Scientist: What are we starting from?

Colleague: A nanobody against a DUF4258 domain-containing protein from Sporolactobacillus.

Scientist: The target sequence is MCNFNKDDFVEFMQQGFGIIIDRSLVGEESIILYKDELDDKLISKQQKSKLPDRIIVHIFSYNEKSEWLAGILCDENTNVPLVLICIKDGNQIVEKPISP

The starting binder is QVQLVESGGGLVQAGGSLRLSCAASGRTISSFNMGWFRQAPGKEREIVGAISKDGDDTYYADSVRGRVTISRDYAQNTVYLQMNSLKPEDTAVYYCAAVESPFAKYSIDPSRYSYWGQGTQVTVSS

In silico complex, binder last:
């Protein structure tokens, strides 16, 4: 089940990049995509090929000194998390497969 | 907020060409994935094509593939739909739409679009 929340995002930013997050400034949204609609510049071909046809992306944003986005790509039907993608200033900097 | 205004519609003979324009104001089109949709009388609104905010990715519906081209002019803050080899079945109101959608290069689903123009009528005579 996809249970990545704001607190997980805050910890990810601190542990991964040493950034202290003001939790009240974190944006959240979720979108449902067909995998063919997913931006090819943000995911490797190998990882994209493993995705189901329909995904839900849980998005966390933090825009202070830099524009940060973290997307948790999940199976839309089961809500099983599949991969975490982190984008800094429009560039993918993390692609982390998530094992069940 | 962004406002979208379509223009360039009209009456054209089958086999002809037409270029539709979608002028944006309030915000730059570089922030949006853009789509062109159409709706014929008695039919549901359907995708014609879409273009990503950076212009690198395009989608065209099978019914128009090879006959239409979407392009962007960032300086004029405008998106175009060039339609060639027009057929009577292309007769419809054409709509421009915009969405901010991280992680997506475009969407074919009209319900995902946040901003819509008023539409411009295209009529193709036989």
């Amino acid at each position: 089940m996809c249970n990545f929340n704001k607190d997980d995002f805050v910890e990810f930013m601190q542990q991964g990049f040493g950034i202290i997050i003001d939790r009240s400034l974190v944006g959240e949204e979720s979108i449902i995509l067909y995998k063919d609609e997913l931006d090819d510049k943000l995911i490797s071909k190998q990882q994209k090929s493993k995705l189901p046809d329909r995904i839900i992306v849980h998005i966390f944003s933090y825009n202070e000194k830099s524009e940060w986005l973290a997307g948790i790509l999940c199976d839309e039907n089961t809500n099983v998390p599949l991969v975490l993608i982190c984008i800094k200033d429009g560039n993918q900097i993390v692609e982390k497969p998530i094992s069940p | 907020q962004v406002q979208l205004v379509e223009s360039g519609g009209g009456l054209v003979q089958a086999g002809g060409s037409l270029r539709l324009s979608c002028a944006a104001s309030g915000r730059t089109i570089s922030s949006f994935n853009m789509g062109w949709f159409r709706q014929a009388p008695g039919k549901e609104r359907e995708i014609v094509g879409a273009i990503s905010k950076d212009g690198d990715d395009t989608y065209y519906a099978d019914s128009v593939r090879g006959r239409v081209t979407i392009s962007r002019d960032y300086a004029q803050n405008t998106v175009y739909l060039q339609m060639n080899s027009l057929k009577p079945e292309d007769t419809a109101v054409y709509y421009c739409a915009a969405v901010e959608s991280p992680f997506a290069k475009y969407s074919i689903d009209p319900s995902r679009y946040s901003y819509w123009g008023q539409g411009t009528q295209v009529t193709v005579s036989s």

How does it sit?

Colleague: Numbering each chain sequentially, the binder's CDR3 loop runs along target residues 36 to 40 and rests Phe103 in a hydrophobic pocket. In CDR2, Asp54 and Asp56 form salt bridges with target Lys41. All structures and binding effects here are computed and await experimental confirmation. Substitutions are always in the binder, and the residues they touch are the target's.

Scientist: Ser101 grazes Ile31; Arg112 pairs with Glu37 and hydrogen-bonds to Ile32's backbone. Is Ser101→Tyr + Arg112→Phe favourable?

Colleague: Unfavourable, as predicted. Both rings pack on Ile31, which apparently cannot repay the arginine's lost polar bonds.

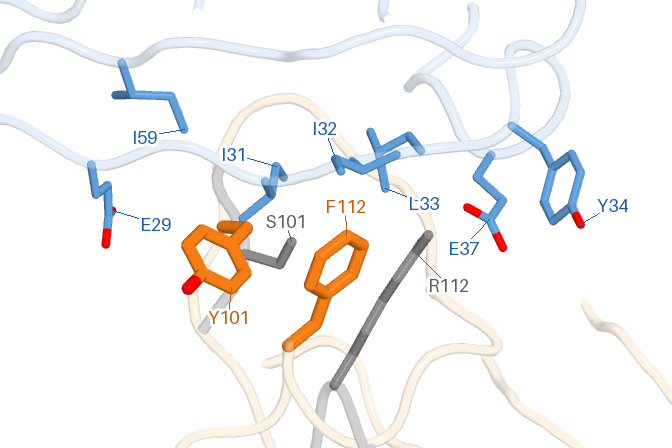
Ser101→Tyr + Arg112→Phe near target Ile31 and Glu37, with old side chains gray, new ones orange and target residues blue. The close-ups each come from a single predicted structure, whose polar contacts are dashed; the text follows the consensus of the predictions, so the two can differ.

Scientist: Phe103 packs against Val57, Ile59, Gly71, Ile85 and Ile87; Ser107 brushes Glu37. Does Phe103→Leu + Ser107→Pro outperform the parent?

Colleague: No, it is predicted to underperform badly, with no reliable placement. Proline may distort the loop.

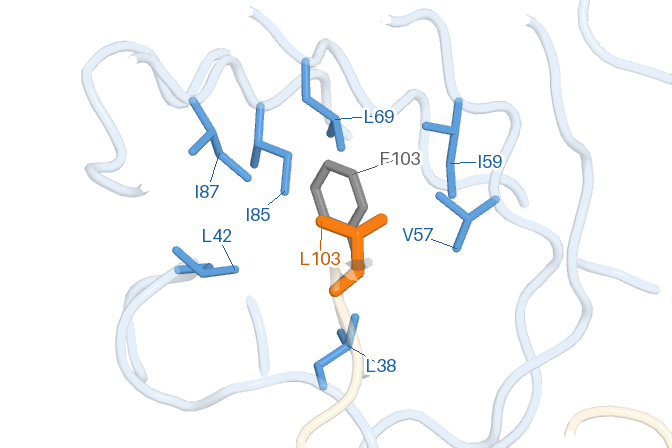
Phe103→Leu among target Val57, Ile59 and Ile87.

Scientist: At those same four positions, say we engineer Ser101→Thr + Phe103→Leu + Ser107→Asn + Arg112→Ile. Gain, loss or no change?

Colleague: No real predicted change. Leucine still reaches Ile85 and Ile87, while threonine packs on Ile31, perhaps offsetting the lost salt bridge.

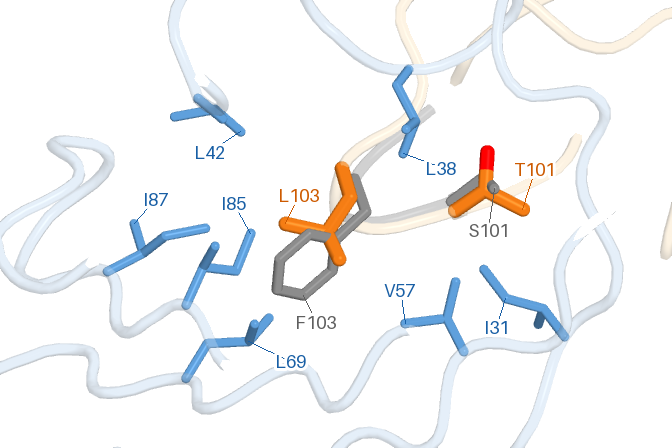
Phe103→Leu and Ser101→Thr near target Ile87 and Ile31.

Scientist: Lys105 bonds to the Asp36 and Glu37 backbones and pairs with Asp40. True or false: Lys105→His + Arg112→His costs binding.

Colleague: False; predicted binding is retained. Both salt bridges go, but the backbone bonds survive, which may suffice. We keep the starting design.

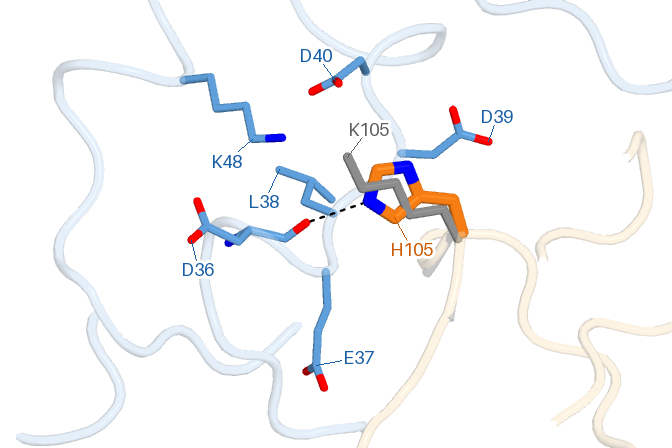
Lys105→His beside target Asp36, Glu37 and Asp40.

Scientist: Lys53 and Glu100 have no stable contacts. How would you rate Lys53→Arg + Glu100→Lys?

Colleague: Favourable in the prediction, so it becomes the parent. Arg53 pairs with Asp39, and Lys100 with Glu37 while lying across Ile31 and Leu33. Positive charge plausibly suits this acidic surface. The binder shifts, bringing CDR1 against Glu29 and Glu67.

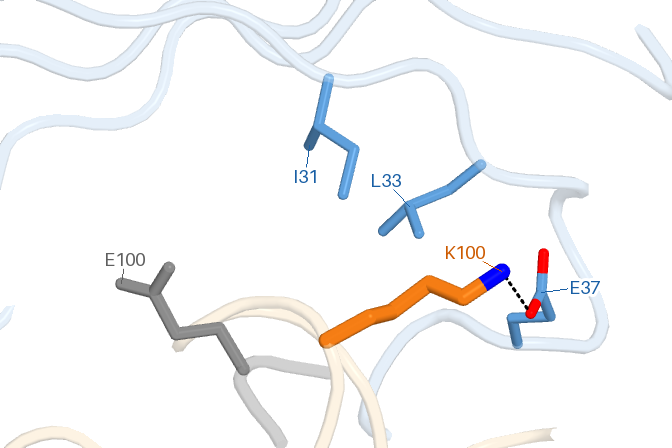
Glu100→Lys near target Ile31, Leu33 and Glu37, with the old binder superimposed.

Scientist: Ser30 and Ser31 now bond to Glu67, Ser52 skims Lys41, and Lys105 still holds Asp40. Does Ser30→Arg + Ser31→Val + Ser52→Glu + Lys105→His beat the parent?

Colleague: No, it is predicted to underperform. Glu52 pairs with Lys41, but losing CDR1's bonds to Glu67 and Glu29, along with the Asp40 bridge, probably outweighs that.

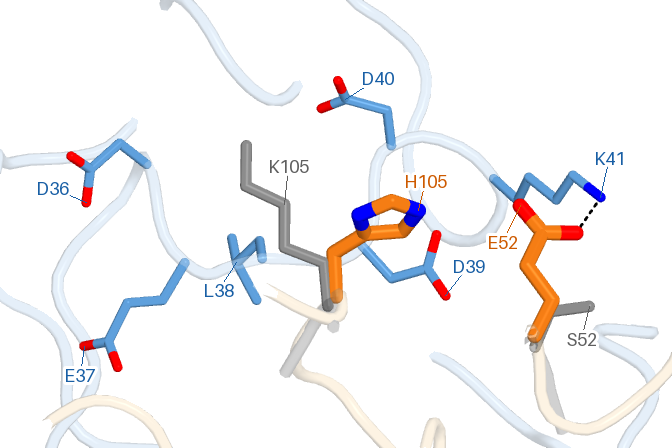
Lys105→His and Ser52→Glu near target Asp40 and Lys41.

Scientist: Ser31 holds Glu67, Pro102 rests on Leu69, Phe103 fills the pocket and Arg112 pairs with Glu37. Gain or loss from Ser31→Arg + Pro102→Glu + Phe103→Lys + Arg112→Gln?

Colleague: A large predicted loss, without a credible pose. Putting charges against hydrophobic surface is a likely cause.

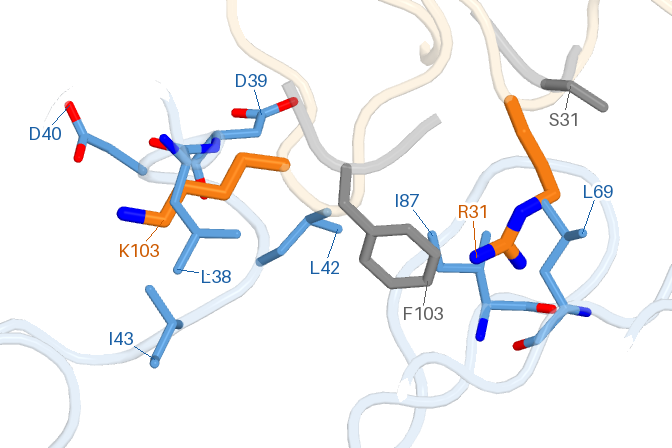
Phe103→Lys and Ser31→Arg overlaid on the parent's pose, near target Leu42, Leu69 and Ile87.

Scientist: Arg27 pairs with Glu29, and Lys100 with Glu37. True or false: Arg27→His + Lys100→Asn sacrifices binding.

Colleague: True, the predicted drop is steep. Neither replacement holds a contact, and CDR1 slips off Glu67, suggesting one or both bridges steady the pose.

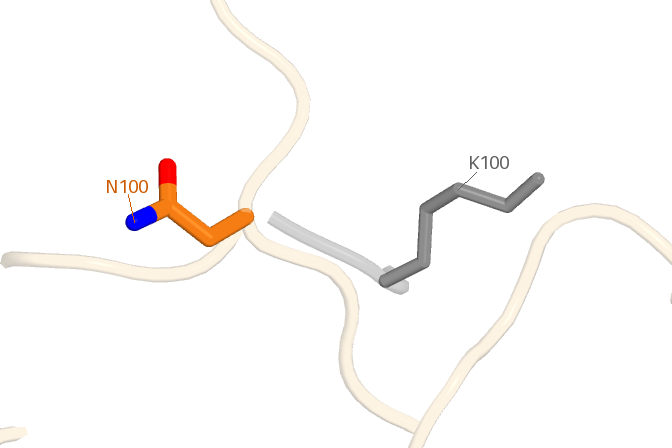
Lys100→Asn, with the old binder superimposed and no target residue close enough to draw.

Scientist: Phe103 occupies the pocket, while Ser114 touches nothing consistently. Is Phe103→Tyr + Ser114→Asn favourable?

Colleague: Unfavourable, by prediction. Tyrosine adds hydrogen bonds to the Gly71 and Ile85 backbones, and Asn114 makes no contact. The binder shifts and CDR1 releases Glu29 and Glu67, which may explain the decline.

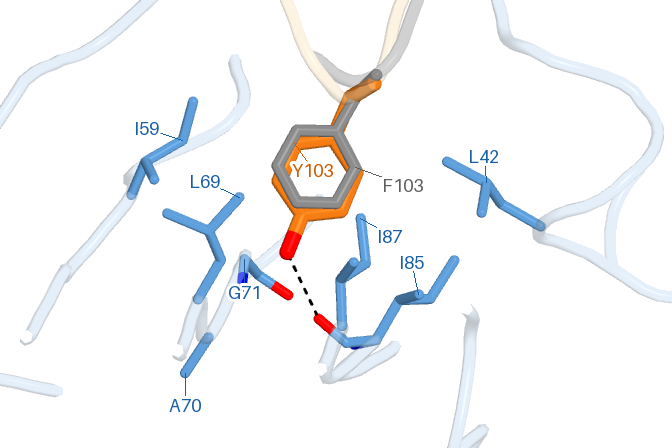
Phe103→Tyr beside target Gly71 and Ile85.

Scientist: Thr28 bonds to Glu67, and Phe103 reaches Ile85 and Ile87. Does Thr28→Asn + Phe103→Leu outperform the parent?

Colleague: No, it falls far short in the model. Asn28 loses Glu67, leucine misses both isoleucines, and the pose moves. Two anchors seem to loosen together.

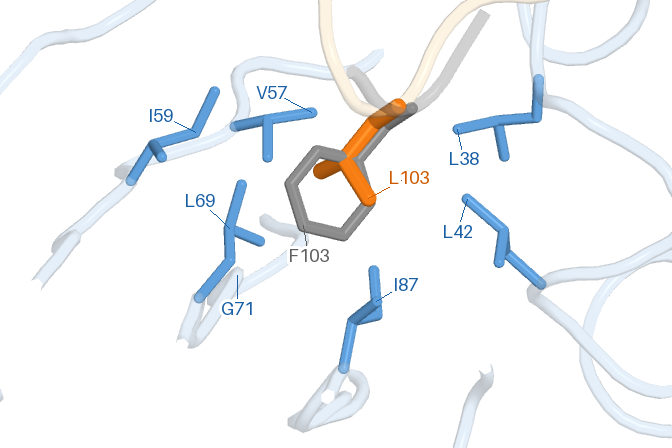
Phe103→Leu among target Val57, Ile59 and Leu69.

Scientist: Ser52 only grazes Lys41. Say we build Ser52→Trp + Phe103→Ile, again changing the pocket residue. Gain or loss?

Colleague: A large computed loss. Tryptophan packs on Lys41, but isoleucine leans toward Leu33 and Leu38, leaving Ile59, Ile85 and Ile87. The pocket is probably underfilled.

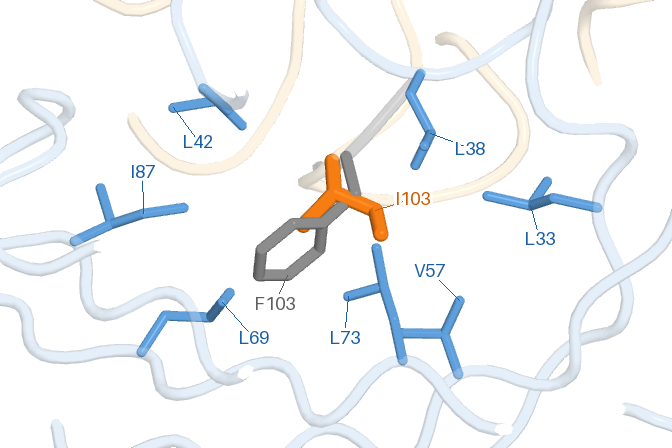
Phe103→Ile near target Leu33, Leu38 and Leu42.

Scientist: Asn33 bonds to Asp39, which Ala104 lightly touches. True or false: Asn33→Asp + Ala104→Gly costs binding.

Colleague: True, heavily, the model says. The new aspartate faces Asp39, so repulsion likely replaces a hydrogen bond. Glycine keeps alanine's faint contacts but may loosen the loop.

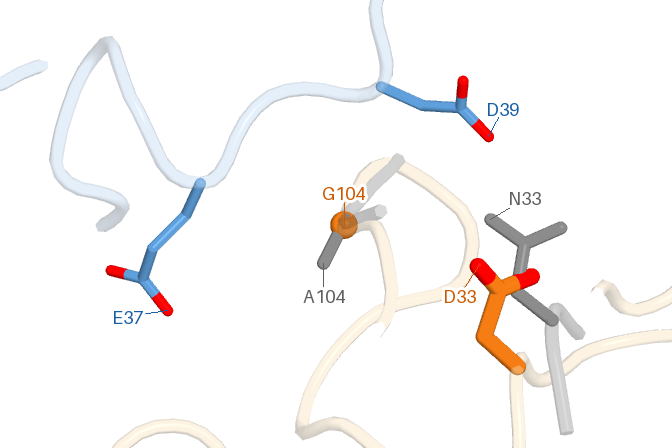
Ala104→Gly and Asn33→Asp near target Glu37 and Asp39.

Scientist: Ser30 bonds to Glu67, and Phe103 sits in the pocket. Is Ser30→Val + Phe103→Tyr favourable?

Colleague: Favourable, as modelled, and this is the new parent. Valine packs on Glu67 and Asp89. Tyrosine keeps the ring's packing and bonds to the Gly71 and Ile85 backbones. This time the pose holds, so tyrosine's value may depend on the accompanying substitution.

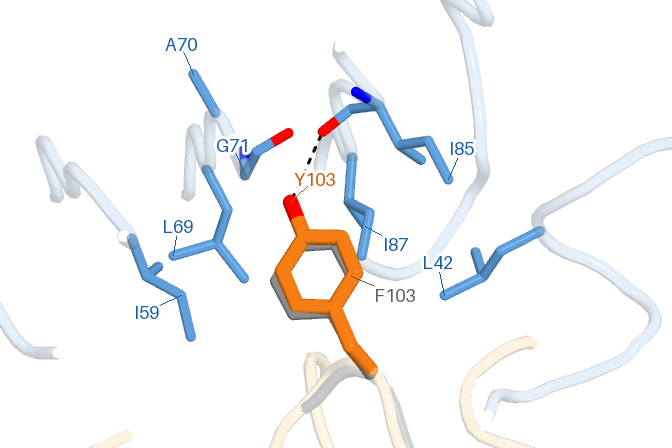
Phe103→Tyr with target Gly71, Ile85 and Ile87.

Scientist: Arg27 pairs with Glu29, Asn33 bonds to Asp39, Asp56 brushes Lys41, and Tyr106 has no regular partner. Does Arg27→Ser + Asn33→His + Asp56→Gln + Tyr106→Phe beat the parent?

Colleague: Yes, it is predicted to, and we carry it forward. Ser27 hydrogen-bonds to Glu29 and His33 to Asp39; the other two contribute little contact. Binder Ile29 now packs on Ile59, so CDR1 may sit more snugly, though no single substitution can take credit.

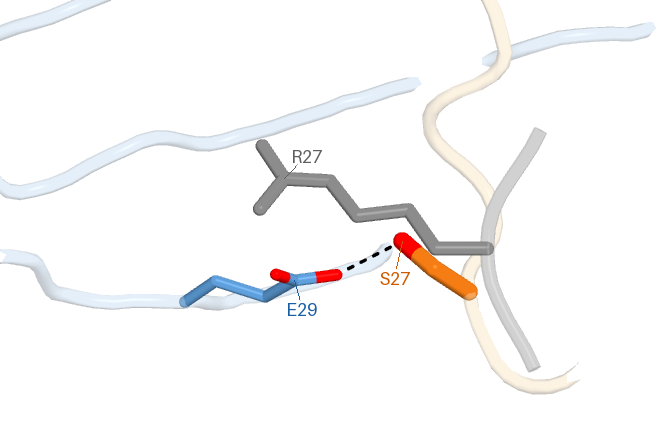
Arg27→Ser beside target Glu29, with the old binder superimposed.

Scientist: Ser101 skims Ile31 and Ile59; Lys105 lies along target residues 36 to 40. Gain or loss with Ser101→Phe + Lys105→Thr?

Colleague: A large predicted loss. Phenylalanine packs on Ile31, but threonine drops the Asp36 and Asp40 bonds, and CDR1 loses contacts. Short reach at 105 or crowding at 101 could be responsible.

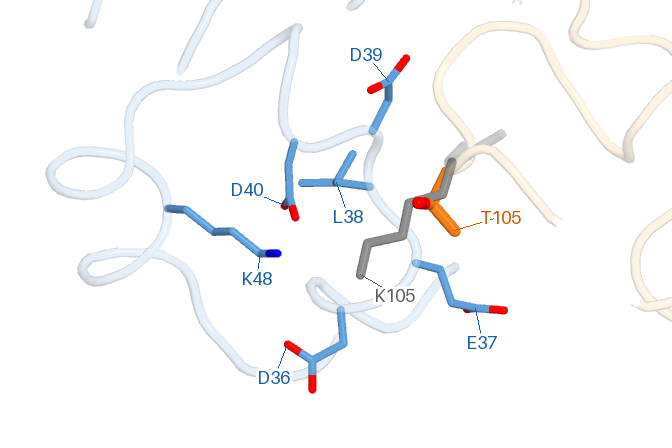
Lys105→Thr near target Asp36, Glu37 and Asp40.

Scientist: Thr28 touches Ser61 and Asn63, Ile29 packs on Ile59 and Leu69, Asp54 meets Gly90, and Ala104 grazes Leu33. True or false: Thr28→Glu + Ile29→Glu + Asp54→Phe + Ala104→Ser costs binding.

Colleague: True, predicted binding falls. Phe54 adds packing on Glu67 and Asp89, but position 29 gives up its hydrophobic contacts, and two glutamates probably suit this acidic region poorly.

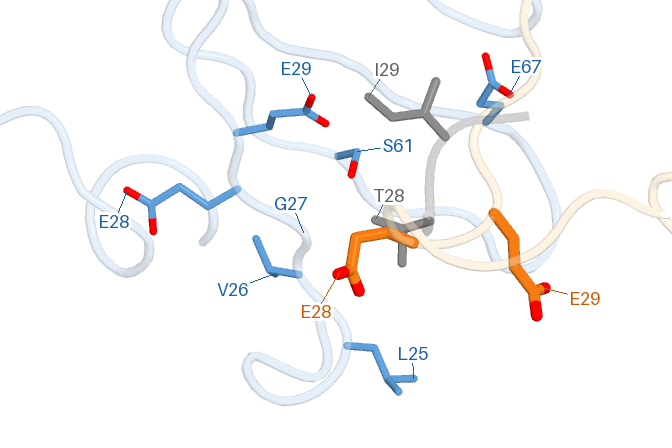
Thr28→Glu and Ile29→Glu near target Gly27, Glu29 and Ser61.

Scientist: Ser31 bonds to Glu67 and Lys100 to Ile32 and Glu37; Asp54 and Ala104 sit as before. Is Ser31→Leu + Asp54→Thr + Lys100→Arg + Ala104→Trp favourable?

Colleague: Strongly unfavourable in the model, with no dependable pose. Added bulk may obstruct the fit, but there are no contacts to confirm that.

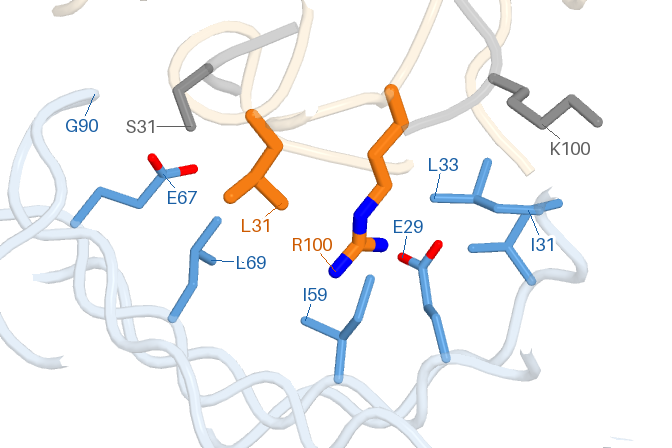
Lys100→Arg and Ser31→Leu overlaid on the parent's pose, near target Ile31 and Glu67.

Scientist: Ser101 just reaches Ile31 and Ile59, and Phe106 brushes Asp39. Does Ser101→Gly + Phe106→Tyr outperform the parent?

Colleague: No, it is predicted to do far worse. Glycine loses contact, tyrosine packs on Glu37, and a shift strips CDR1 contacts. Such light original contacts hardly explain it; loop flexibility might.

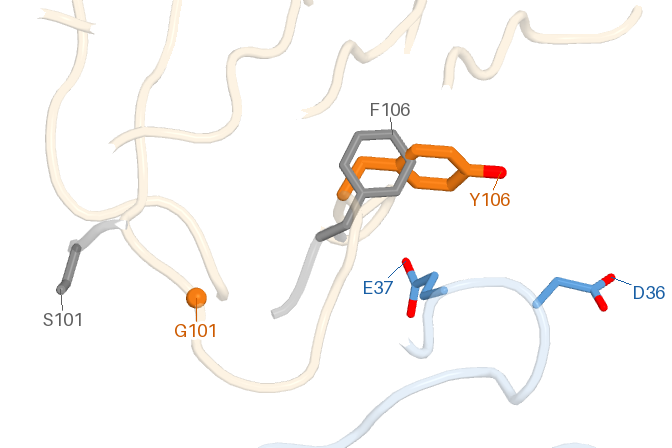
Phe106→Tyr and Ser101→Gly near target Asp36 and Glu37, with the old binder superimposed.

Scientist: Ser27 bonds to Glu29, Val30 to Glu67, Lys100 to Glu37, and Tyr103 to the pocket's backbone. Gain or loss from Ser27→Arg + Val30→Ser + Lys100→Glu + Tyr103→Phe?

Colleague: A large predicted loss. Arg27 regains its salt bridge, but Glu100 merely grazes Ile31, Phe103 lacks the hydroxyl's bonds, and binder Ile29 loses its packing. These losses probably add up.

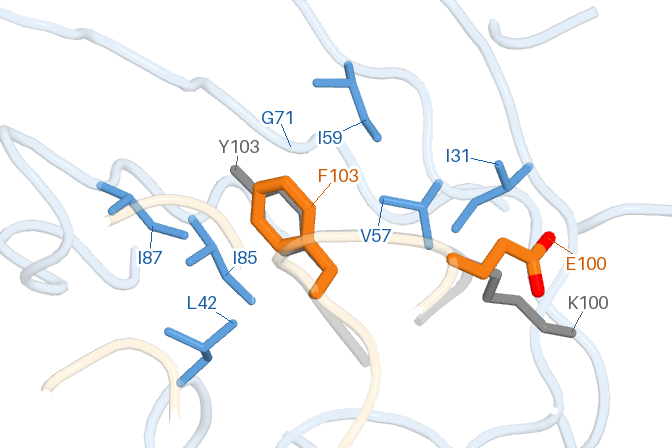
Tyr103→Phe and Lys100→Glu near target Gly71, Ile85 and Ile31.

Scientist: Which design is best overall?

Colleague: The one carrying Arg27→Ser + Ser30→Val + Asn33→His + Lys53→Arg + Asp56→Gln + Glu100→Lys + Phe103→Tyr + Tyr106→Phe. It is predicted to bind far better than the start, with a confidently modelled interface.

Its sequence is QVQLVESGGGLVQAGGSLRLSCAASGSTIVSFHMGWFRQAPGKEREIVGAISRDGQDTYYADSVRGRVTISRDYAQNTVYLQMNSLKPEDTAVYYCAAVKSPYAKFSIDPSRYSYWGQGTQVTVSS

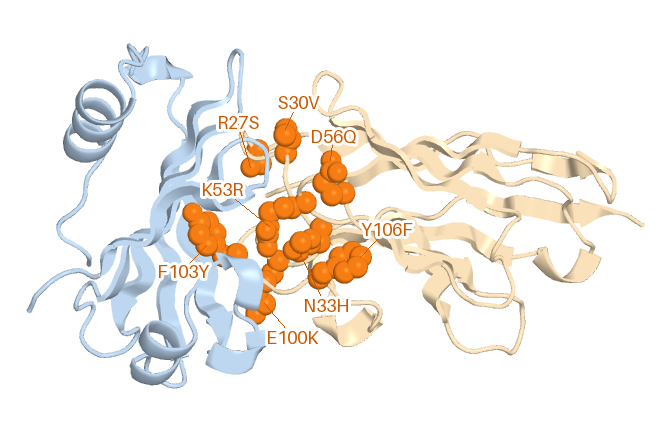
The final complex, target pale blue and binder pale orange, with changed side chains as orange spheres.

Scientist: So what does this target want?

Colleague: The predictions favour an aromatic ring at binder position 103, with tyrosine adding backbone bonds inside the pocket. They favour Arg53, Lys100 and Lys105 facing target Asp39, Glu37 and Asp40, though histidine at 105 is tolerated in one design. CDR1 does best with small polar residues at 27, 28 and 31, hydrophobic ones at 29 and 30, and a hydrogen-bond donor at 33.

Since substitutions come in groups, the cautions are inferences. Avoid acidic residues at 28, 29, 33 and 100, charged or smaller side chains in the pocket, and glycine or large rings at 101 and 104. Above all, the predictions disfavour adding a local contact at the price of CDR1's hold on the target.